A nanobody against the energy transducer TonB

A methionine sat near the middle of this site on TonB, its flexible, greasy side chain offered by a helix that ran beside a stretch of strand. The target came from an unclassified Rhodoferax, and the binder was a nanobody, numbered here sequentially along its chain. All structures and binding effects were computed, and it would take experiments to confirm them.

The target sequence: MSAKGTTLPSSQADYLSNPPPPYPPLSLRLNEQGKVVVRVLIGKDGLALDGNIAQSSGFDRLDRAALKAVMAWRYVPGTVDGQARDMWFDVPVHFKPPR

The starting nanobody: QVQLVESGGGLVQAGGSLRLSCAASGYTDDIIVRGWFRQAPGKEREGVAAMNLISGGALYADSVKGRFTISRDKGKNTVYLQMDSLKPEDTATYYCAARSITLGEPLWKHWGQGTQVTVSS

Backbone model:
């Protein structure tokens, strides 16, 4: 069996309607920005079962906002040989201030 | 300042059932995961079940899948562990725990005092 029998989870299918995390207002005032990577366990049913920060933005407020959003999202589950499986997946979240 | 209080432990014959409760009080707004752990004498504490309070998704140890169910009552800020088809191997002190959105070690910051479950053969 090759790794080609495995498909990774996705948060990006249009029908999922996953909203980006709200930009924390204090973070906007303090000009905090950056990338958070959240490591999330995605269940066979497309729900997040658990999660933690894999890569911090350097700002706790942004990291917490990202984690909360990702834990609420819906997912296309990963598969092994066509069968849905619980699978860890890394989700990047970018915080860029609006203009 | 989260306090967790377990109840519902006891002595039960193999094949029987128990329902554990874990009531939470204090500032719980930042709690994102509630879980159950157990520890038998001479063994390390192990995870049994957990629920992502944001999604409602539940995770189980392989040894309890199909027999144990985690659930919650949002109105009472209470998480339950329904334990069916109990085996002598399930004998342990059961702890509820909570993990907040606040980052840092340890991840599981809040623990109850534990409740004893004893399954006789």
């Amino acid at each position: 069996m090759s790794a080609k029998g495995t498909t990774l989870p996705s948060s990006q299918a249009d029908y999922l309607s996953n909203p980006p995390p709200p930009y924390p207002p204090l973070s906007l005032r303090l000009n905090e920005q950056g990338k958070v990577v959240v490591r999330v366990l995605i269940g066979k049913d497309g729900l997040a079962l658990d999660g933690n920060i894999a890569q911090s933005s350097g700002f706790d407020r942004l990291d917490r906002a990202a984690l909360k959003a990702v834990m609420a999202w819906r997912y296309v589950p990963g598969t092994v040989d066509g069968q849905a499986r619980d699978m860890w997946f890394d989700v990047p979240v970018h915080f860029k201030p609006p203009r | 300042q989260v306090q967790l209080v377990e109840s519902g432990g006891g002595l039960v014959q193999a094949g029987g059932s128990l329902r554990l409760s874990c009531a939470a009080s204090g500032y719980t707004d930042d709690i994102i995961v509630r879980g159950w752990f157990r520890q038998a004498p001479g063994k390390e504490r192990e995870g049994v079940a957990a629920m992502n309070l944001i999604s409602g998704g539940a995770l189980y140890a392989d040894s309890v899948k199909g027999r144990f169910t985690i659930s919650r009552d949002k109105g009472k800020n209470t998480v339950y562990l329904q334990m069916d088809s109990l085996k002598p191997e399930d004998t342990a002190t059961y702890y509820c725990a909570a993990r907040s959105i606040t980052l840092g070690e340890p991840l599981w910051k809040h623990w109850g005092q534990g409740t004893q479950v004893t399954v006789s053969s």

In the starting model, the binder's CDR2 lay against that methionine, Met71, and the target's Ala48 and Leu49. CDR3 reached the target's Asp50, Gly51 and Ile53 on the strand and Arg64 and Leu67 on the helix, where Ile32 of CDR1 also met Leu67. Each trial made one substitution in the baseline, the best design up to that point.

The first trial put valine in place of Ile54 in CDR2, and predicted affinity was about the same. Isoleucine had rested against the target's Lys68, Met71 and Ala72, and the shorter valine kept only the last two. Meanwhile, the binder's Thr102 and Gly104 gained backbone hydrogen bonds to the target's Asn52 and Ile53, which may have offset the loss. Isoleucine stayed.

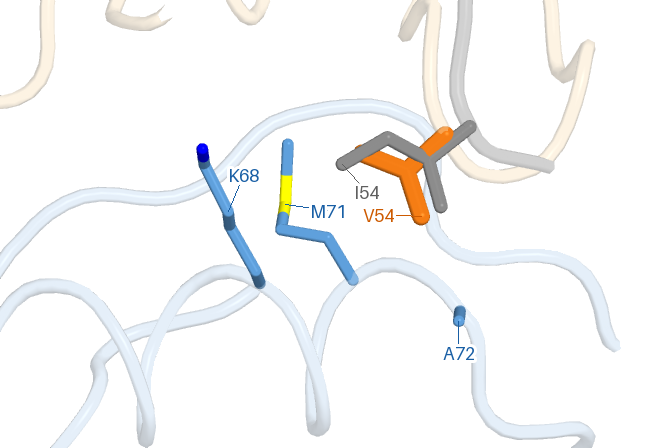
Valine (orange, the new side chain) in place of Ile54 (gray, the old), with the target's Lys68, Met71 and Ala72 in blue. These views use one predicted model apiece and draw its polar contacts as dashes; some don't hold up in repeat predictions, and the text doesn't count them.

Aspartate in place of the binder's Asn52, in CDR2, scored far below the baseline. Asparagine had hydrogen-bonded to the backbone of the target's Ala48 and Met71 while lying against Leu49 and Met71. The variant could not be placed reliably on the target. Aspartate has nearly the same shape but is charged and cannot donate a side-chain hydrogen bond, which suggested that the amide mattered.

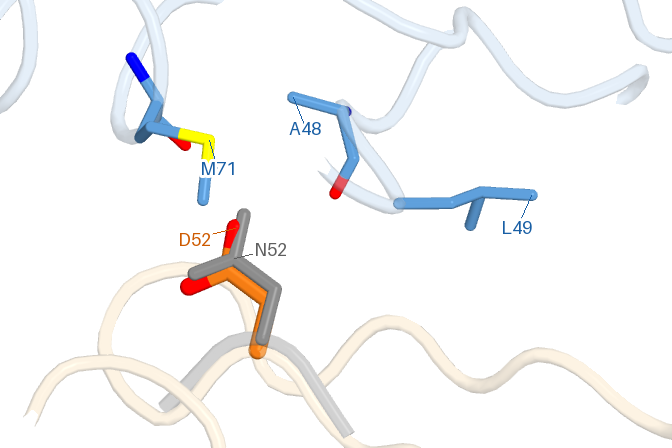
Aspartate in place of binder Asn52, laid onto the earlier pose, with target Ala48, Leu49 and Met71.

With tryptophan in place of Ser55, also in CDR2, predicted affinity was much lower. Serine had made a hydrogen bond to the backbone of the target's Ala48, and the variant had no dependable binding arrangement. A small hydroxyl can get close to a main chain in a way that a large ring probably could not.

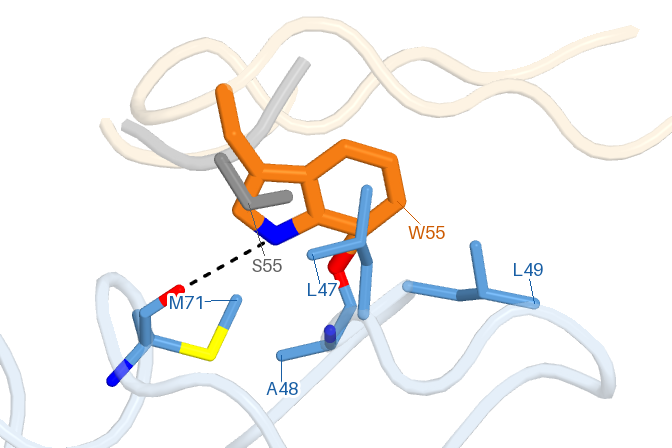
Tryptophan in place of Ser55, with target Leu47, Ala48, Leu49 and Met71.

Asparagine in place of Thr102 in CDR3 scored level with the baseline and was not kept. Threonine had only grazed the target's Arg64, and asparagine found no lasting contact, so there seemed little to lose in this exchange of polar side chains.

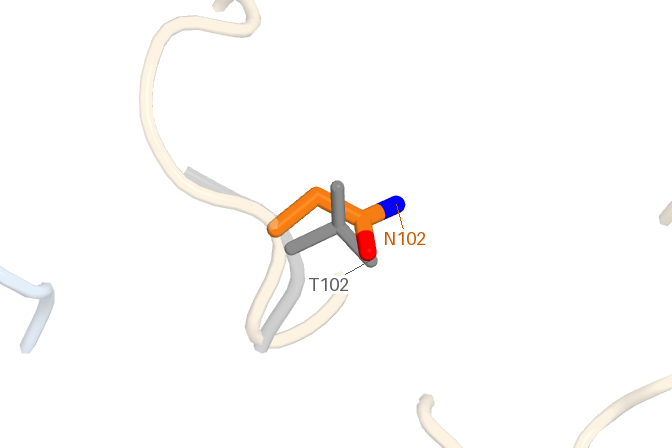
Asparagine in place of Thr102, with the old binder laid onto the new pose and no target residue close enough to draw.

Isoleucine in place of Arg99 in CDR3 was expected to reduce affinity sharply. Arginine had formed a salt bridge with the target's Asp50 and a hydrogen bond to the backbone of Gly51. A short hydrocarbon side chain can do neither, which likely explained why the variant's position on the target was uncertain.

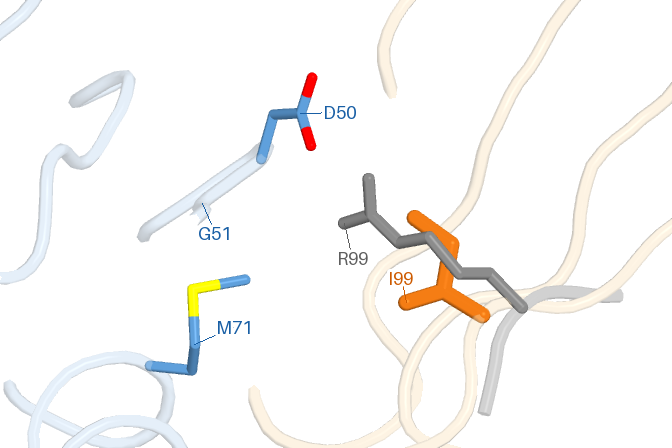
Isoleucine in place of Arg99, with target Asp50, Gly51 and Met71.

Aspartate in place of Ser55 scored far below the baseline. No trustworthy model of the complex emerged to compare with serine's hydrogen bond to the target's Ala48. Being polar and fairly small was apparently not enough: if serine donated to a backbone carbonyl, a carboxylate would be repelled there.

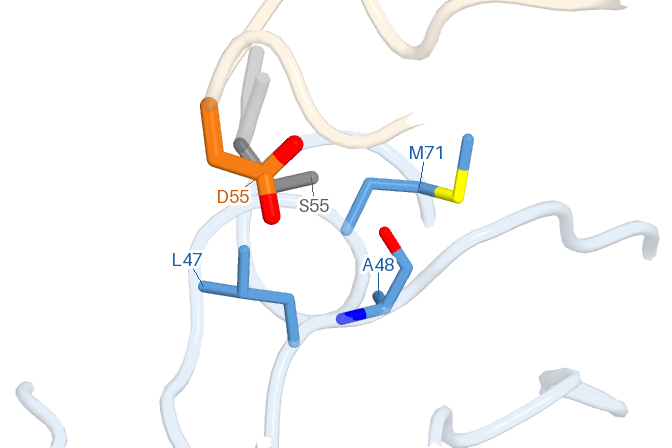
Aspartate in place of Ser55, laid onto the earlier pose, with target Leu47, Ala48 and Met71.

For tyrosine in place of Val33 in CDR1, predicted affinity was lower. Valine had just brushed the target's Asp50 and Met71, whereas tyrosine pressed against both and hydrogen-bonded to the backbone of Gly51. However, the binder's Arg99 lost its own bond to Gly51, and the binder's Asn52 lost contact with the target's Leu49. The ring appeared to win its contacts at the expense of its neighbors.

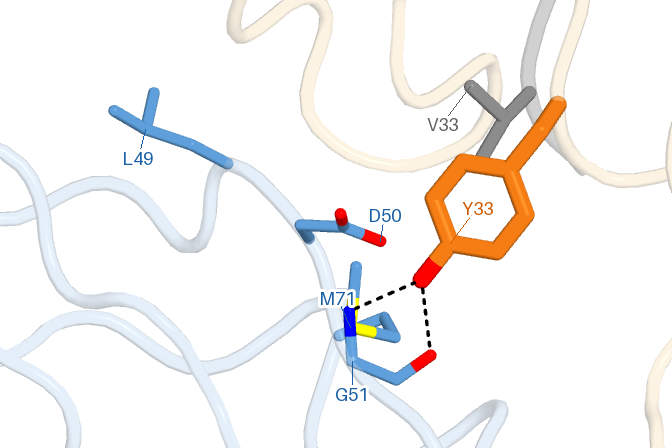
Tyrosine in place of Val33, with target Leu49, Asp50, Gly51 and Met71.

Phenylalanine in place of the binder's Asn52 was expected to reduce affinity greatly, and the variant could not be positioned with confidence. The target's Leu49 and Met71 might seem inviting to an aromatic ring, but phenylalanine adds bulk and cannot replace asparagine's hydrogen bonds to the backbone.

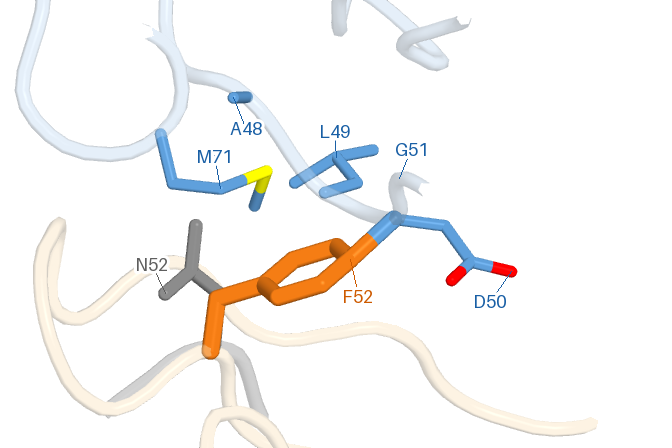
Phenylalanine in place of binder Asn52, with target Ala48, Leu49, Asp50, Gly51 and Met71.

Proline in place of Ser55 scored well below the baseline, a large drop that left the binding arrangement unresolved. Proline is compact, but it has no hydroxyl for the target's Ala48, and its ring may also have constrained the shape of CDR2.

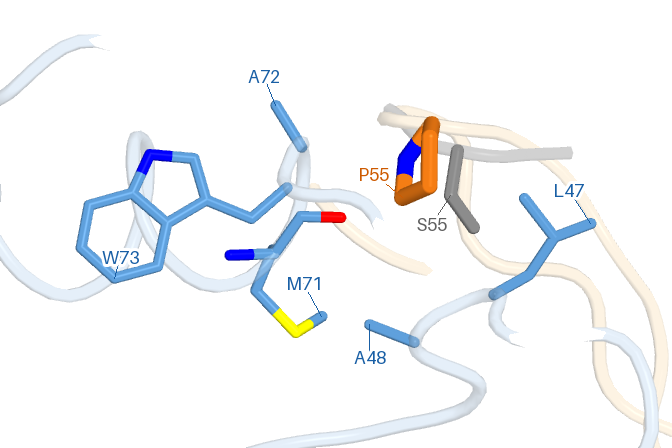
Proline in place of Ser55, laid onto the earlier pose, with target Leu47, Ala48, Met71, Ala72 and Trp73.

Aspartate in place of Ile101 in CDR3 gave a lower predicted affinity. Isoleucine had leaned on the target's Arg64 and Leu67. Aspartate stayed against Arg64 and gained a salt bridge with Lys68, but let go of Leu67. An exposed charge pair competes with water, and this one apparently did not repay the lost hydrophobic contact.

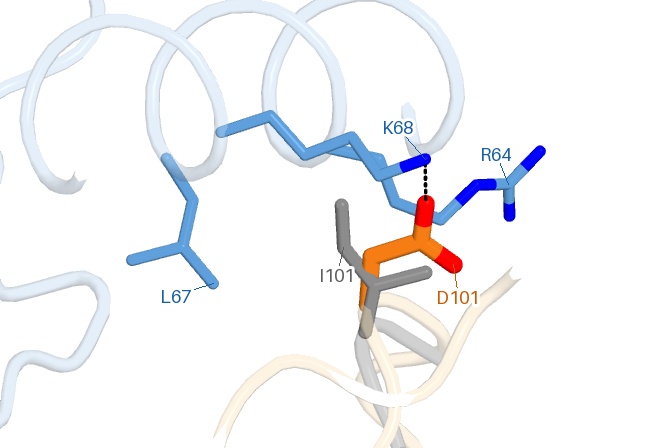
Aspartate in place of Ile101, with target Arg64, Leu67 and Lys68.

Serine in place of Ala58 in CDR2 left predicted affinity essentially unchanged. Both residues made only glancing contact with the target's Leu49, and the added hydroxyl found no partner on the target. Alanine remained.

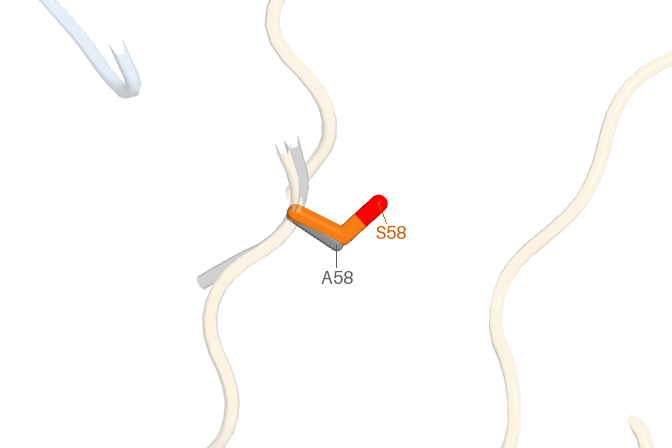
Serine in place of Ala58, with no target residue close enough to draw.

With tryptophan in place of the binder's Asn52, the design scored far below the baseline and had no well-defined placement. Tryptophan can donate a hydrogen bond, but from a large, rigid ring that probably could not reproduce asparagine's fit between the target's Ala48 and Met71.

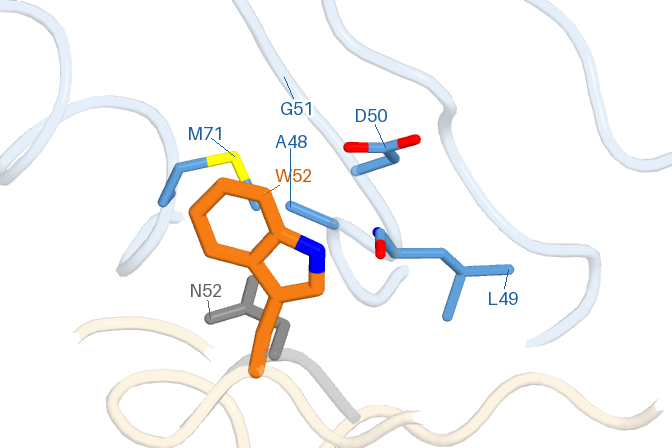
Tryptophan in place of binder Asn52, with target Ala48, Leu49, Asp50, Gly51 and Met71.

Predicted affinity was much lower with threonine in place of the binder's Asn52. Although small and polar, threonine yielded no reliable complex. Its hydroxyl has a shorter reach than an amide, so the bonds to the target's Ala48 and Met71 seemed to depend on asparagine's particular geometry.

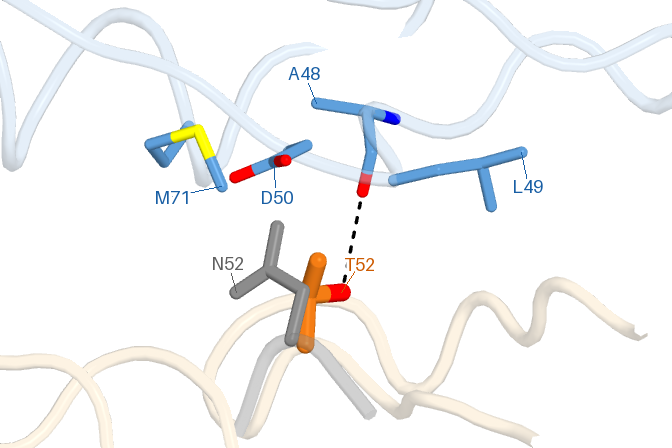
Threonine in place of binder Asn52, with target Ala48, Leu49, Asp50 and Met71.

Isoleucine in place of Leu103 in CDR3 scored above the baseline. Both side chains sat against the target's Ile53, so the contacts did not explain the gain. Isoleucine branches nearer the backbone and tends to favor extended conformations, which may have suited a loop running beside a strand. This design became the baseline.

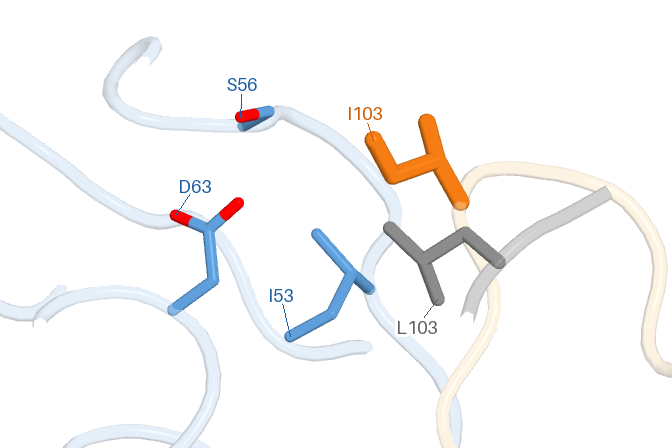
Isoleucine in place of Leu103, with the old binder laid onto the new pose, near target Ile53, Ser56 and Asp63.

Phenylalanine in place of Ile54 was expected to enhance affinity. It met the same target residues as isoleucine had: Lys68, Met71 and Ala72. A broad ring plausibly covered more of this helical surface, including the hydrocarbon stem of the lysine, although valine's even result showed that size was not the whole story. The substitution joined Ile103 in the baseline.

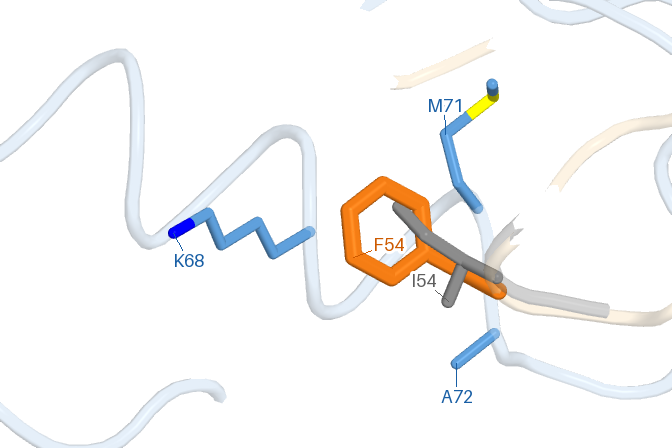
Phenylalanine in place of Ile54, with target Lys68, Met71 and Ala72.

Leucine in place of Ser55 scored far below this baseline, in which serine touched the target's Leu47 as well as bonding to Ala48. The variant's placement was unreliable despite that hydrophobic neighbor. Like tryptophan, aspartate and proline, leucine lacked the small hydroxyl that this spot seemed to need.

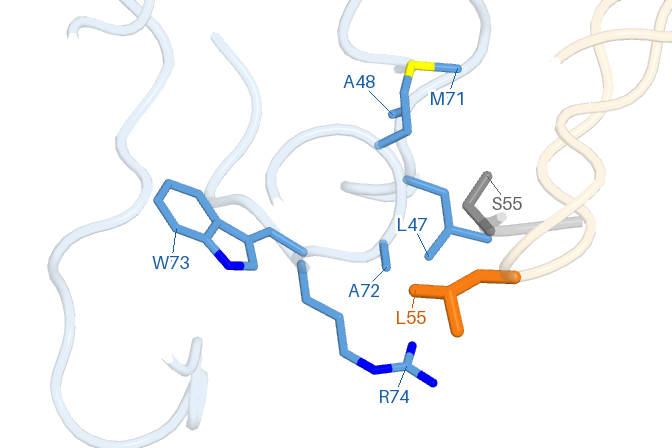
Leucine in place of Ser55, with target Leu47, Ala48, Met71, Ala72, Trp73 and Arg74.

Leucine in place of Asp30 in CDR1 made no real difference to predicted affinity. Aspartate's salt bridge with the target's Arg64 gave way to a faint touch, while the binder's Ile101 gained contact with the target's Ile53. Either the bridge contributed little or the new contact made up for it. Aspartate was retained.

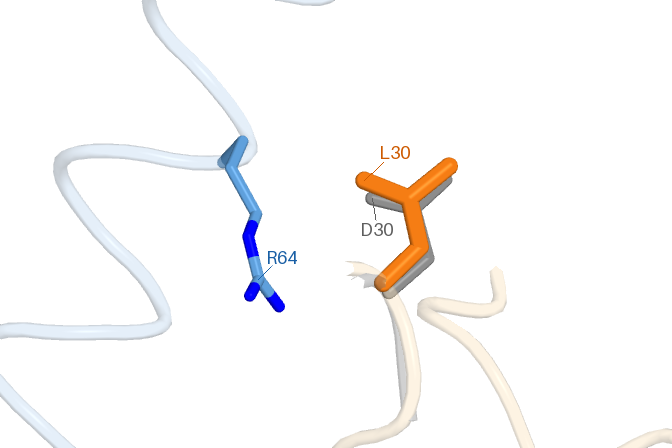
Leucine in place of Asp30, with target Arg64.

With leucine in place of Glu105 in CDR3, the design scored on a par with the baseline and was set aside. Glutamate had scarcely reached the target's Asn52, and leucine held no consistent contact, suggesting that this side chain lay at the fringe of the interface.

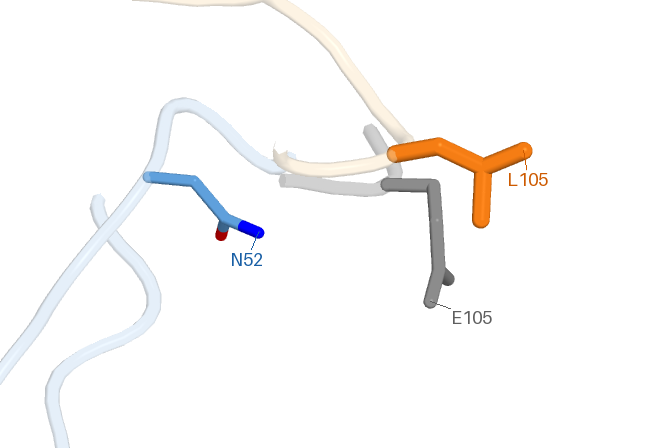
Leucine in place of Glu105, with target Asn52.

Arginine in place of Ile101 was expected to reduce affinity severely. Isoleucine had lain against the target's Arg64 and Leu67, and the variant found no convincing position. A positive charge near the target's Arg64 and Lys68 was probably repelled. Together with the aspartate result, this pointed to a preference for a hydrophobic side chain.

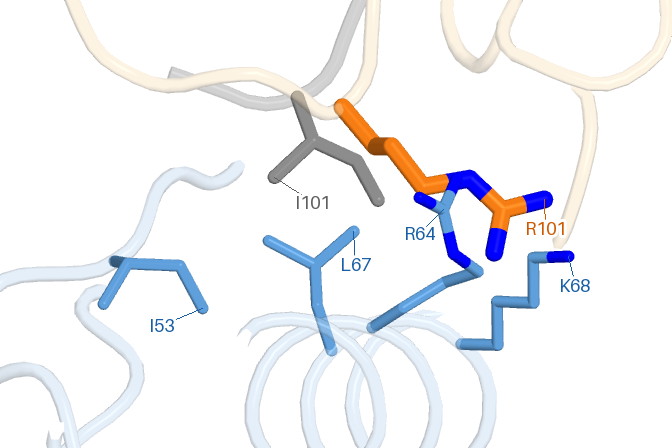
Arginine in place of Ile101, laid onto the earlier pose, with target Ile53, Arg64, Leu67 and Lys68.

The best design overall carried phenylalanine in place of Ile54 and isoleucine in place of Leu103. It scored far above the starting nanobody, though confidence in its predicted interface was only moderate.

The final sequence: QVQLVESGGGLVQAGGSLRLSCAASGYTDDIIVRGWFRQAPGKEREGVAAMNLFSGGALYADSVKGRFTISRDKGKNTVYLQMDSLKPEDTATYYCAARSITIGEPLWKHWGQGTQVTVSS

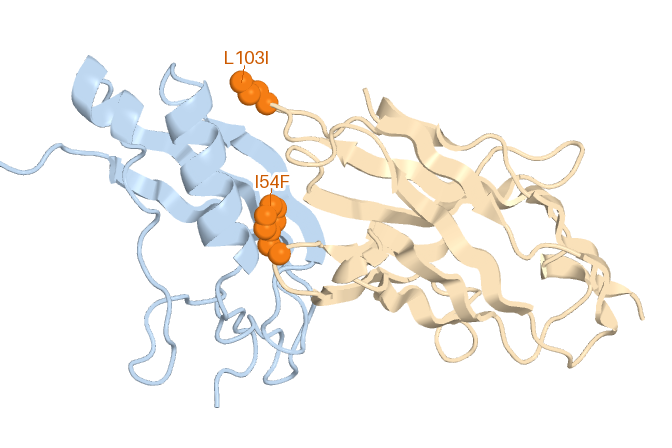
The whole final complex, with the target pale blue, the binder pale orange and the side chains that differ from the start as orange spheres.

For this target, the predictions favored precise polar anchors flanked by hydrophobic contacts. The anchors were the binder's Asn52, bonding to the backbone of the target's Ala48 and Met71; its Ser55, bonding to Ala48; and its Arg99, engaging the target's Asp50 and Gly51. Every replacement tried at these positions was heavily penalized.

Around them, the models preferred phenylalanine at binder position 54 over the target's helix, isoleucine at 101 against the target's Leu67, and isoleucine at 103 against the target's Ile53. The final model also had backbone hydrogen bonds from the binder's Thr102 and Gly104 to the target's strand. Binder positions 30, 58, 102 and 105 each tolerated the one substitution tried, without gain. The predictions argued against a charge of either sign at 101, a bulky ring at 33, and any trade of the anchors' hydrogen bonds for more hydrophobic surface.